Scientist: The target is the dimerisation and phosphoacceptor region of a Gluconobacter histidine kinase, and the site is a mostly helical surface of hydrophobic and charged residues. The binder is a nanobody, numbered sequentially rather than by an antibody scheme.

Target: MPESSNSSPSVSATAPARRRSQDSGTFRHDLRNALAPALLCADILSTHSDEAVQQNAQTIIDALENALKLLKNSTSSR

Starting nanobody: QVQLQESGGGLVQAGGSLRLSCVASGRSFDMDPVVWFRQAPGKERKFVAAIWDVLILIAESVKGRFTISRDNAKNTVHLQMNSLKPEDTAVYYCHSRELESLKRYWGKGTQVTVSS

In silico complex, binder last:
């Protein structure tokens, strides 16, 4: 059911859960969960004895942390 | 503040079992990744097992012998170690990353010693 205009959800197919009202809170939650496994793996790799692997892992950590900070700072009250 | 505390280490004969626990105080970590590492004397720290949500990772060297589980009601992660071998002797560390703050936490470690 589209609620951006004068549509009526109570009318026909009433598959209301079908059209997930994806607000920014749900999006941020889903994106954080999508990124977390990558951060987990990078944290593990950062303990590797090979210095090149450690440095690459730290670059990945930095990038992921920056993305998560941007996500946190994008307050979604609009 | 948040502190991680490991328990369950000790001396055990080869073939035996131990169950390690990692408990967090100060905050729930039930949505955070938790990783077990171990460090043998004179060696670098090595990955053992990790749990996050439904994702479980186990190091190949312990697969089939160790399992990791989470008890959110008790804010605890367990490492069940079966069929222990002398090469499993190490200090075992719990690590967690709080995703909301991005802060990392380490426990102080618990010694596991497996004698033949």
């Amino acid at each position: 059911m589209p609620e951006s205009s004068n549509s009526s959800p109570s009318v026909s197919a009433t598959a209301p859960a079908r059209r997930r009202s994806q607000d920014s809170g749900t999006f941020r939650h889903d994106l954080r969960n999508a990124l977390a496994p990558a951060l987990l793996c990078a944290d593990i790799l950062s303990t590797h004895s090979d210095e090149a692997v450690q440095q690459n892992a730290q670059t990945i950590i930095d990038a992921l942390e920056n993305a998560l900070k941007l996500l946190k700072n994008s307050t979604s009250s609009r | 503040q948040v502190q991680l505390q490991e328990s369950g280490g000790g001396l055990v004969q080869a073939g035996g079992s131990l169950r390690l626990s990692c408990v967090a105080s100060g905050r729930s970590f039930d949505m955070d990744p938790v990783v077990w590492f171990r460090q043998a004397p004179g060696k670098e720290r090595k990955f053992v097992a990790a749990i996050w949500d439904v994702l479980i990772l186990i190091a190949e060297s312990v697969k089939g012998r160790f399992t990791i589980s989470r008890d959110n009601a008790k804010n605890t992660v367990h490492l069940q170690m079966n069929s222990l071998k002398p090469e499993d002797t190490a200090v075992y560390y719990c690590h967690s990353r709080e995703l909301e703050s991005l802060k990392r936490y380490w426990g102080k470690g618990t010694q596991v010693t497996v004698s033949s």

Colleague: Every structure and outcome here is computed, not measured.

Scientist: The first round changes R to E at position 97 and R to L at position 104, in CDR3. Both arginines form salt bridges with target D43, and R97 also contacts target E65 and L39. Tighter or looser than the starting baseline?

Colleague: Far looser, as predicted, with no reliable pose. Losing both positive charges and placing a glutamate near acidic residues probably disrupts binding.

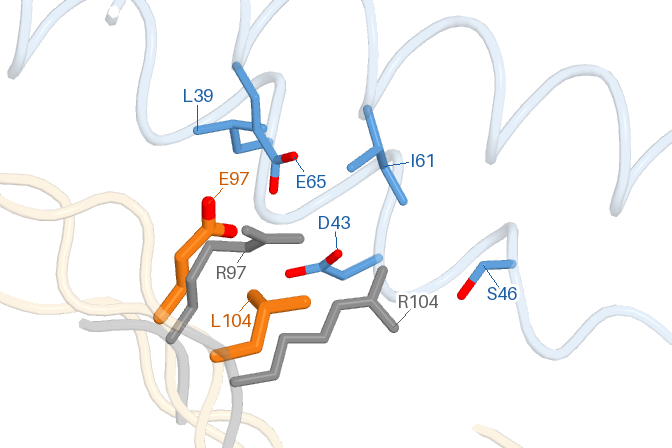
R to E at position 97 and R to L at position 104 near target D43 and E65, with old side chains gray, new ones orange and target residues blue. Dashes in these pictures mark polar contacts in a single prediction; only those that persist from model to model count as bonds in the text.

Scientist: With only R to K at position 104, the D43 partner, does it bind more tightly?

Colleague: No, predicted affinity is about equal. Lysine only grazes target D43, so that bridge seems dispensable.

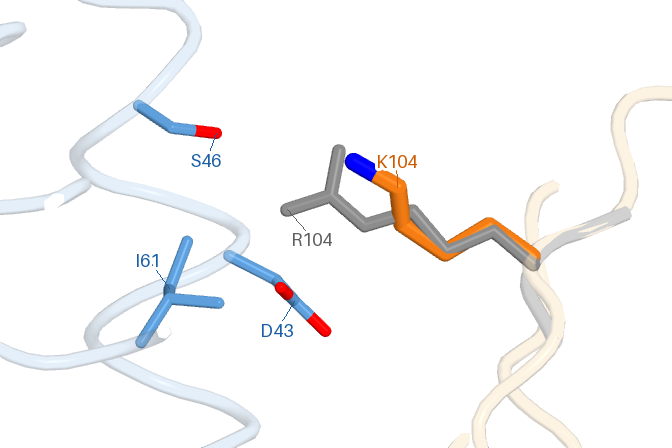
R to K at position 104, near target D43.

Scientist: Pair that mutation with L to F at position 99, where leucine brushes target A36 and L39. Is the complex less stable?

Colleague: No, computed stability is similar. The ring rests against target R32, A36 and L68 without evident benefit, while K104 again grazes D43.

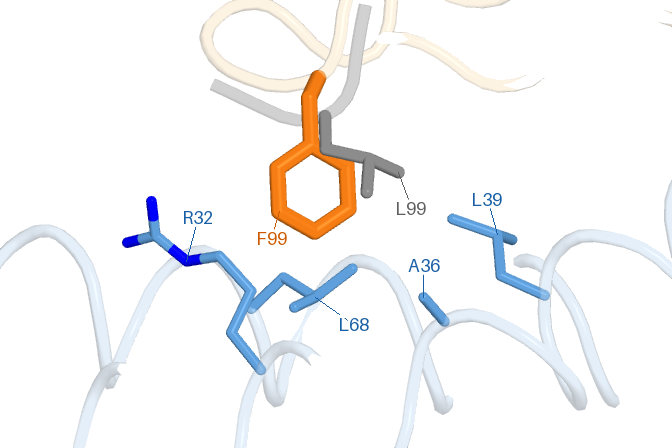
L to F at position 99, near target R32, A36 and L68.

Scientist: Next come L to I at position 55, a CDR2 residue skimming target P37 and L40, and R to S at position 97, which bridges D43 and E65. Tighter or looser?

Colleague: Looser in the prediction, and no dependable pose emerges. The lost salt bridges are the likelier cause, though two residues change.

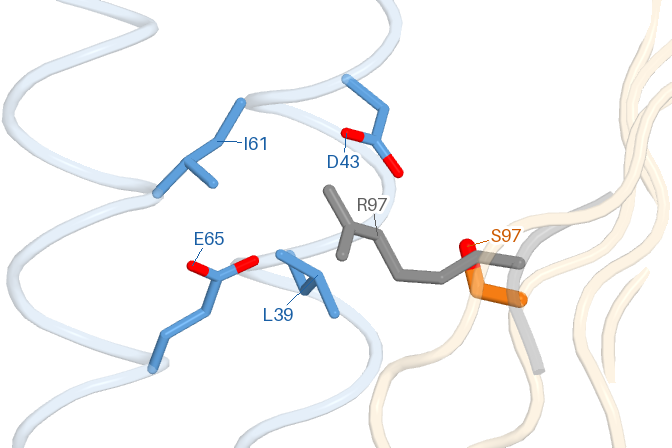
R to S at position 97, near target D43 and E65.

Scientist: Take L to V at position 102, which lies against target E65, L68 and K69, with R to Y at position 104, opposite D43. Does it bind more tightly?

Colleague: Yes, far more tightly by prediction, making this the baseline. Valine keeps those contacts, while tyrosine just reaches target E65. The pose shifts: binder F47 gains a backbone hydrogen bond to target T47 and binder E100 meets target R32, although binder P33 and F37 lose contacts. The new seating may explain the gain, but neither mutation can be credited separately.

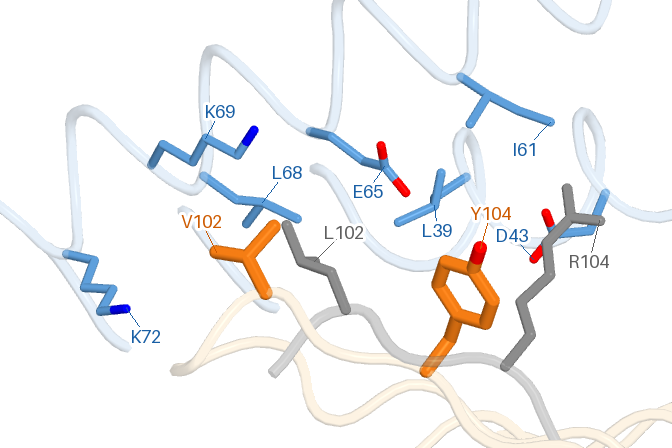
L to V at position 102 and R to Y at position 104, near target D43, E65, L68 and K69.

Scientist: Does L to R at position 57, a CDR2 contact with target I44, destabilize the complex?

Colleague: No, it is modelled as more stable and becomes the baseline. Arginine's long aliphatic stem can cover I44 too, while binder P33 and L55 settle against target L40 and P37. No salt bridge appears, so packing is the likelier benefit.

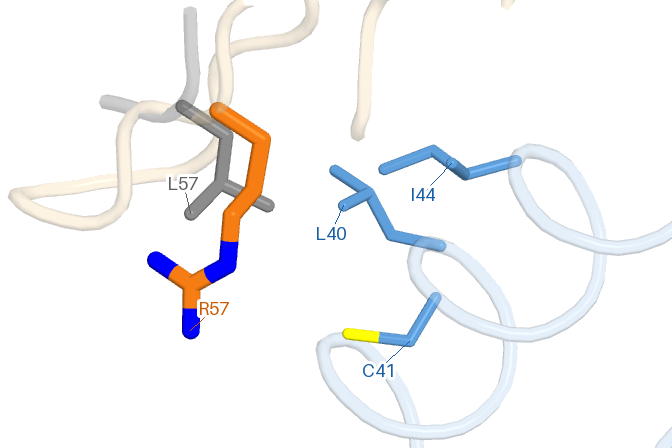
L to R at position 57, near target L40 and I44.

Scientist: Now A to L at position 50, L to P at position 55, and R to I at position 97. A50 touches target L40 and I44, L55 touches P37, and R97 bridges D43 and E65. Tighter or looser?

Colleague: Predicted binding is far looser. The pose moves, L50 keeps only target L40, and P55 loses contact. I97 meets target L39 and L40 but cannot form salt bridges, a loss that new hydrogen bonds elsewhere apparently fail to offset.

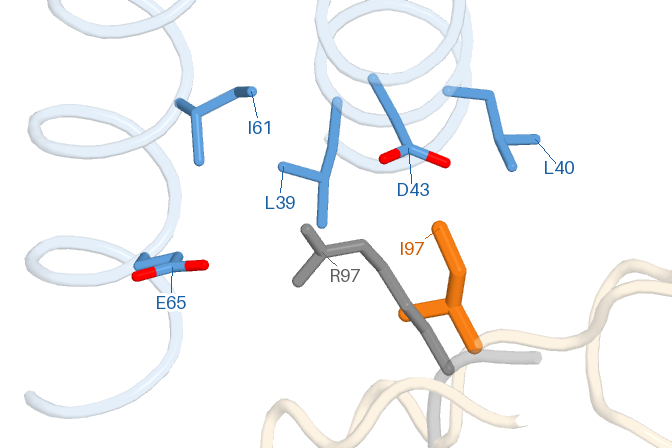
R to I at position 97, near target L39, L40, D43 and E65.

Scientist: Does P to I at position 33, where CDR1 rests on target L40, make it bind more tightly?

Colleague: No, the prediction is far weaker, although isoleucine reaches target A36, L39 and L40. The contacts don't explain this.

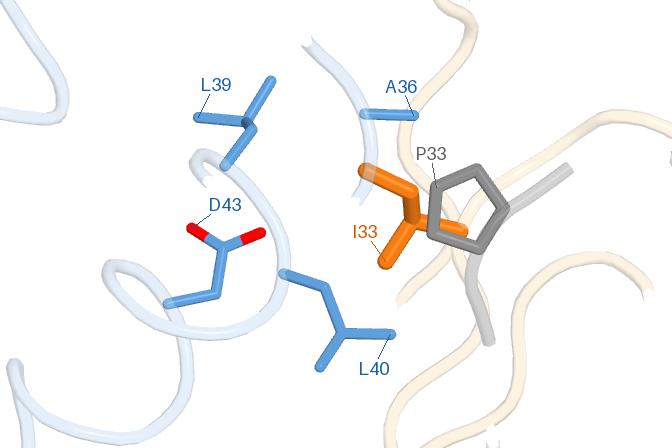
P to I at position 33, near target A36, L39 and L40.

Scientist: Consider A to V at position 50, against target L40 and I44, with L to T at position 99, now against R32 and A36. Less stable?

Colleague: Yes, much less in the calculation, with no trustworthy pose. Valine may crowd its spot, or polar threonine may cover the target poorly.

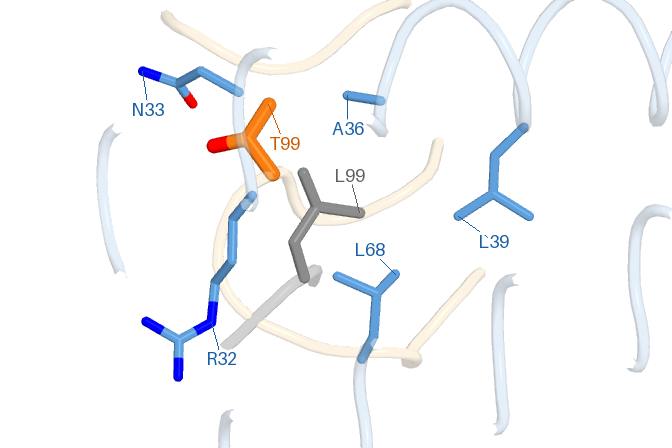
L to T at position 99, near target R32 and A36.

Scientist: What about I to Y at position 51, S to N at position 101, and Y to L at position 104? The old residues graze target L40, K72 and E65, respectively. Tighter or looser?

Colleague: Looser, computationally. N101 still grazes K72, and the other two make no lasting contact. Binder P33 and A50 lose target L40, which may matter, though W52 picks it up.

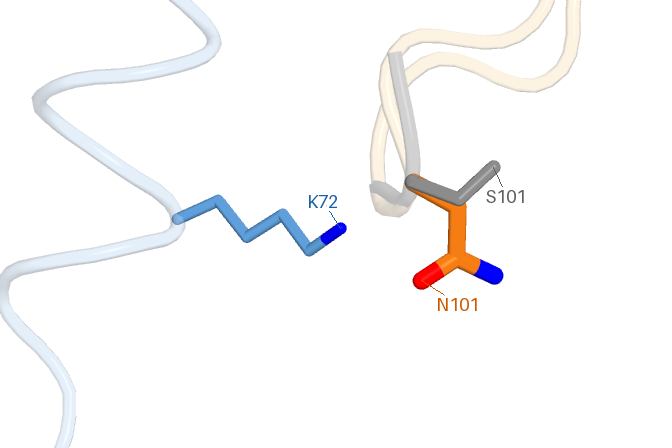
S to N at position 101, near target K72.

Scientist: Combine M to D at position 31, P to I at position 33, and S to E at position 101. M31 has no steady partner, P33 touches target L40, and S101 grazes K72. Does it bind more tightly?

Colleague: Yes, it is predicted to, and becomes the baseline. E101 forms a salt bridge with target K72, I33 spans A36, L39 and L40, and D31 has no steady partner either. Binder L55 and R57 also gain target L40. The bridge plausibly helps, but nothing isolates it. Since I33 alone fares badly, its effect may depend on the accompanying mutations.

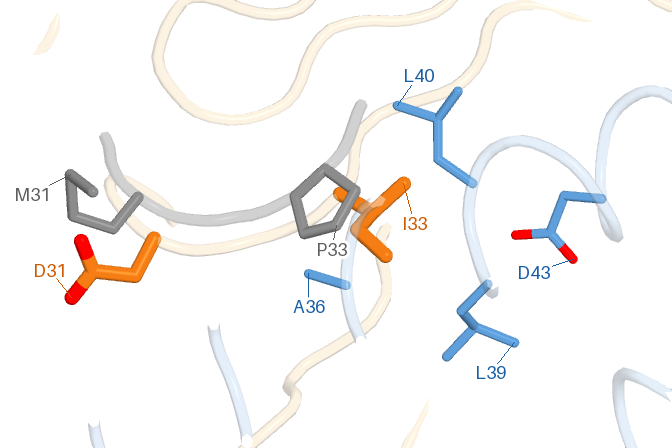
P to I at position 33 and M to D at position 31, with target A36, L39 and L40.

Scientist: Then E to R at position 100, against target R32, and Y to T at position 104, which skims E65. Less stable?

Colleague: No, predicted stability barely changes, so the baseline stands. R100 lies against R32 despite their like charges, and T104 loses contact. Neither position seems very selective here.

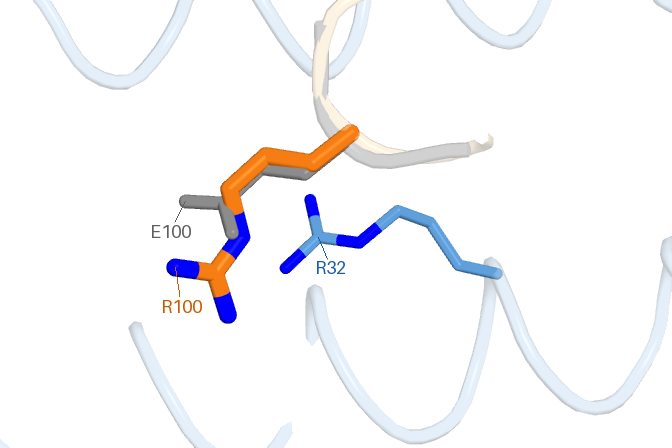
E to R at position 100, near target R32.

Scientist: Next are L to Y at position 99, now lightly touching target R32, A36, L39 and L68, and E to D at position 101, the K72 partner. Tighter or looser?

Colleague: Far looser as modelled, without a convincing pose. Aspartate may fall short of K72, or tyrosine's hydroxyl may sit badly where phenylalanine is tolerated in an earlier baseline.

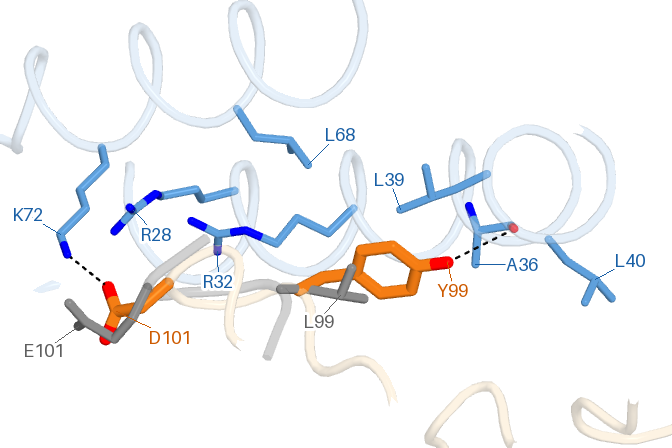
L to Y at position 99 and E to D at position 101, near target R32, L68 and K72.

Scientist: Try I to G at position 33, which covers target A36, L39 and L40, with L to F at position 55, on P37 and L40. Does it bind more tightly?

Colleague: No, less tightly by prediction. F55 adds target C41, but G33 hardly reaches L40, and binder R57 loses it. Thinner hydrophobic cover may be responsible.

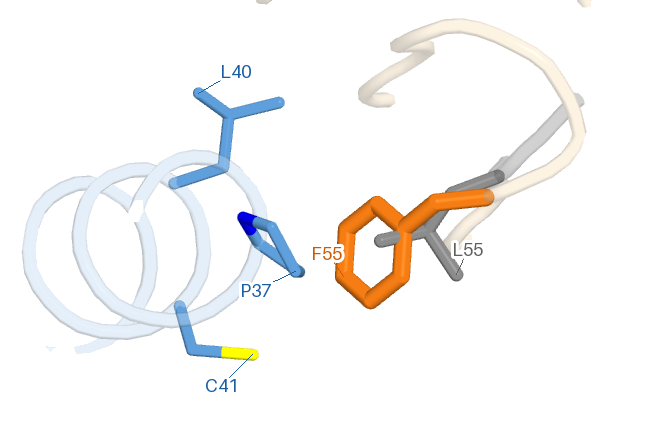
L to F at position 55, near target P37, L40 and C41.

Scientist: Suppose I to V at position 51, grazing target L40, joins V to M at position 102, against E65, L68 and K69. Less stable?

Colleague: Yes, computed stability drops sharply. V51 loses contact, and M102 trades target L68 and K69 for L39. The binder's hydrogen bonds to target T47 give way to ones with S49, suggesting that the longer methionine may unseat it.

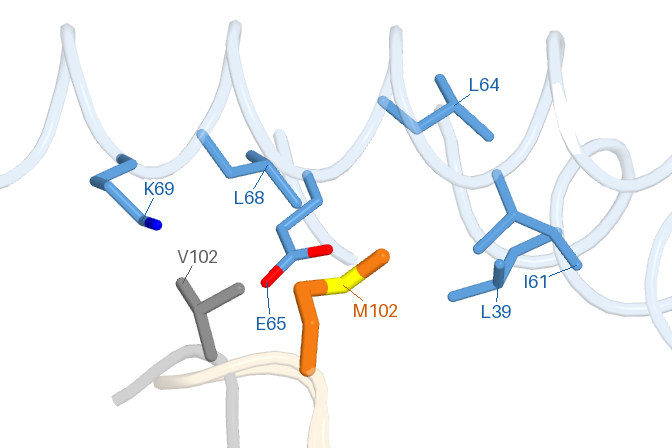
V to M at position 102, near target L39, E65, L68 and K69.

Scientist: And I to L at position 51, grazing target L40, with L to I at position 55, on P37 and L40? Tighter or looser?

Colleague: Neither; predicted affinity roughly matches the baseline, which stays. L51 still grazes target L40, I55 keeps only P37, and binder A50 gains target I44. These similar side chains seem interchangeable, which further implicates serine 97 in the fourth round.

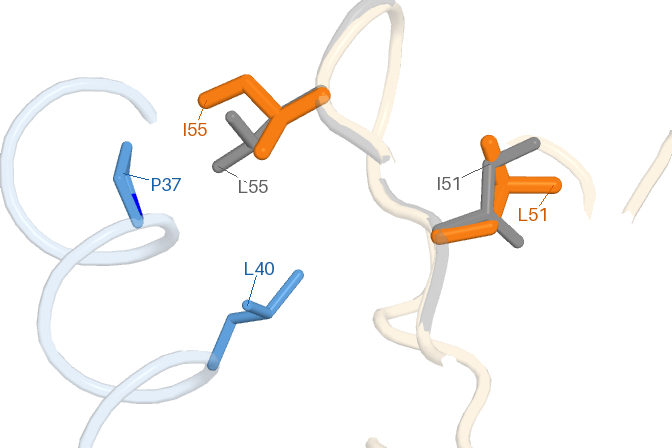
L to I at position 55 and I to L at position 51, near target P37 and L40.

Scientist: Which design is best overall?

Colleague: The one from round eleven, carrying D31, I33, R57, E101, V102 and Y104. It is predicted to bind far better than the start, with a confidently modelled interface.

Final nanobody: QVQLQESGGGLVQAGGSLRLSCVASGRSFDDDIVVWFRQAPGKERKFVAAIWDVLIRIAESVKGRFTISRDNAKNTVHLQMNSLKPEDTAVYYCHSRELEEVKYYWGKGTQVTVSS

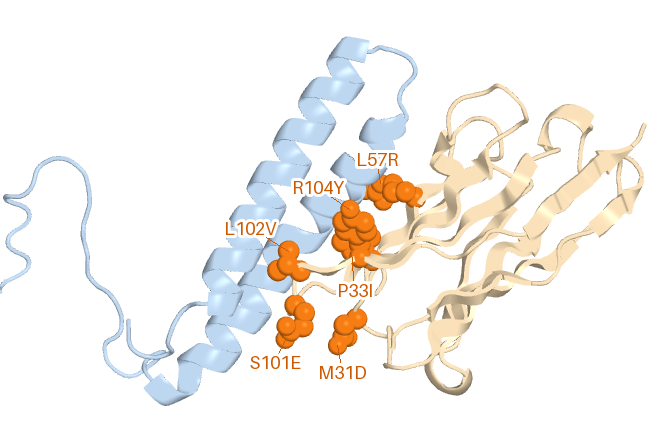
The final complex, target pale blue and binder pale orange, with side chains that differ from the start as orange spheres.

Scientist: So what does this target want?

Colleague: The predictions favor hydrophobic cover over target A36, P37, L39, L40 and I44, supplied by binder I33, F47, a small A50, W52, L55 and the stem of R57. Binder K46 and F47 add hydrogen bonds to target T47. In CDR3, the predictions favor arginine at 97 for target D43 and E65, glutamate at 101 for K72, and compact valine at 102 against L68 and K69. Positions 100 and 104 appear more forgiving.

They disfavor replacing R97, enlarging A50, polar residues at 99, glycine at 33, aspartate at 101 and methionine at 102, although each of those comes with other mutations. Isoleucine at 33 is favored only together with D31 and E101, so extra contacts alone are no guarantee of better predicted binding.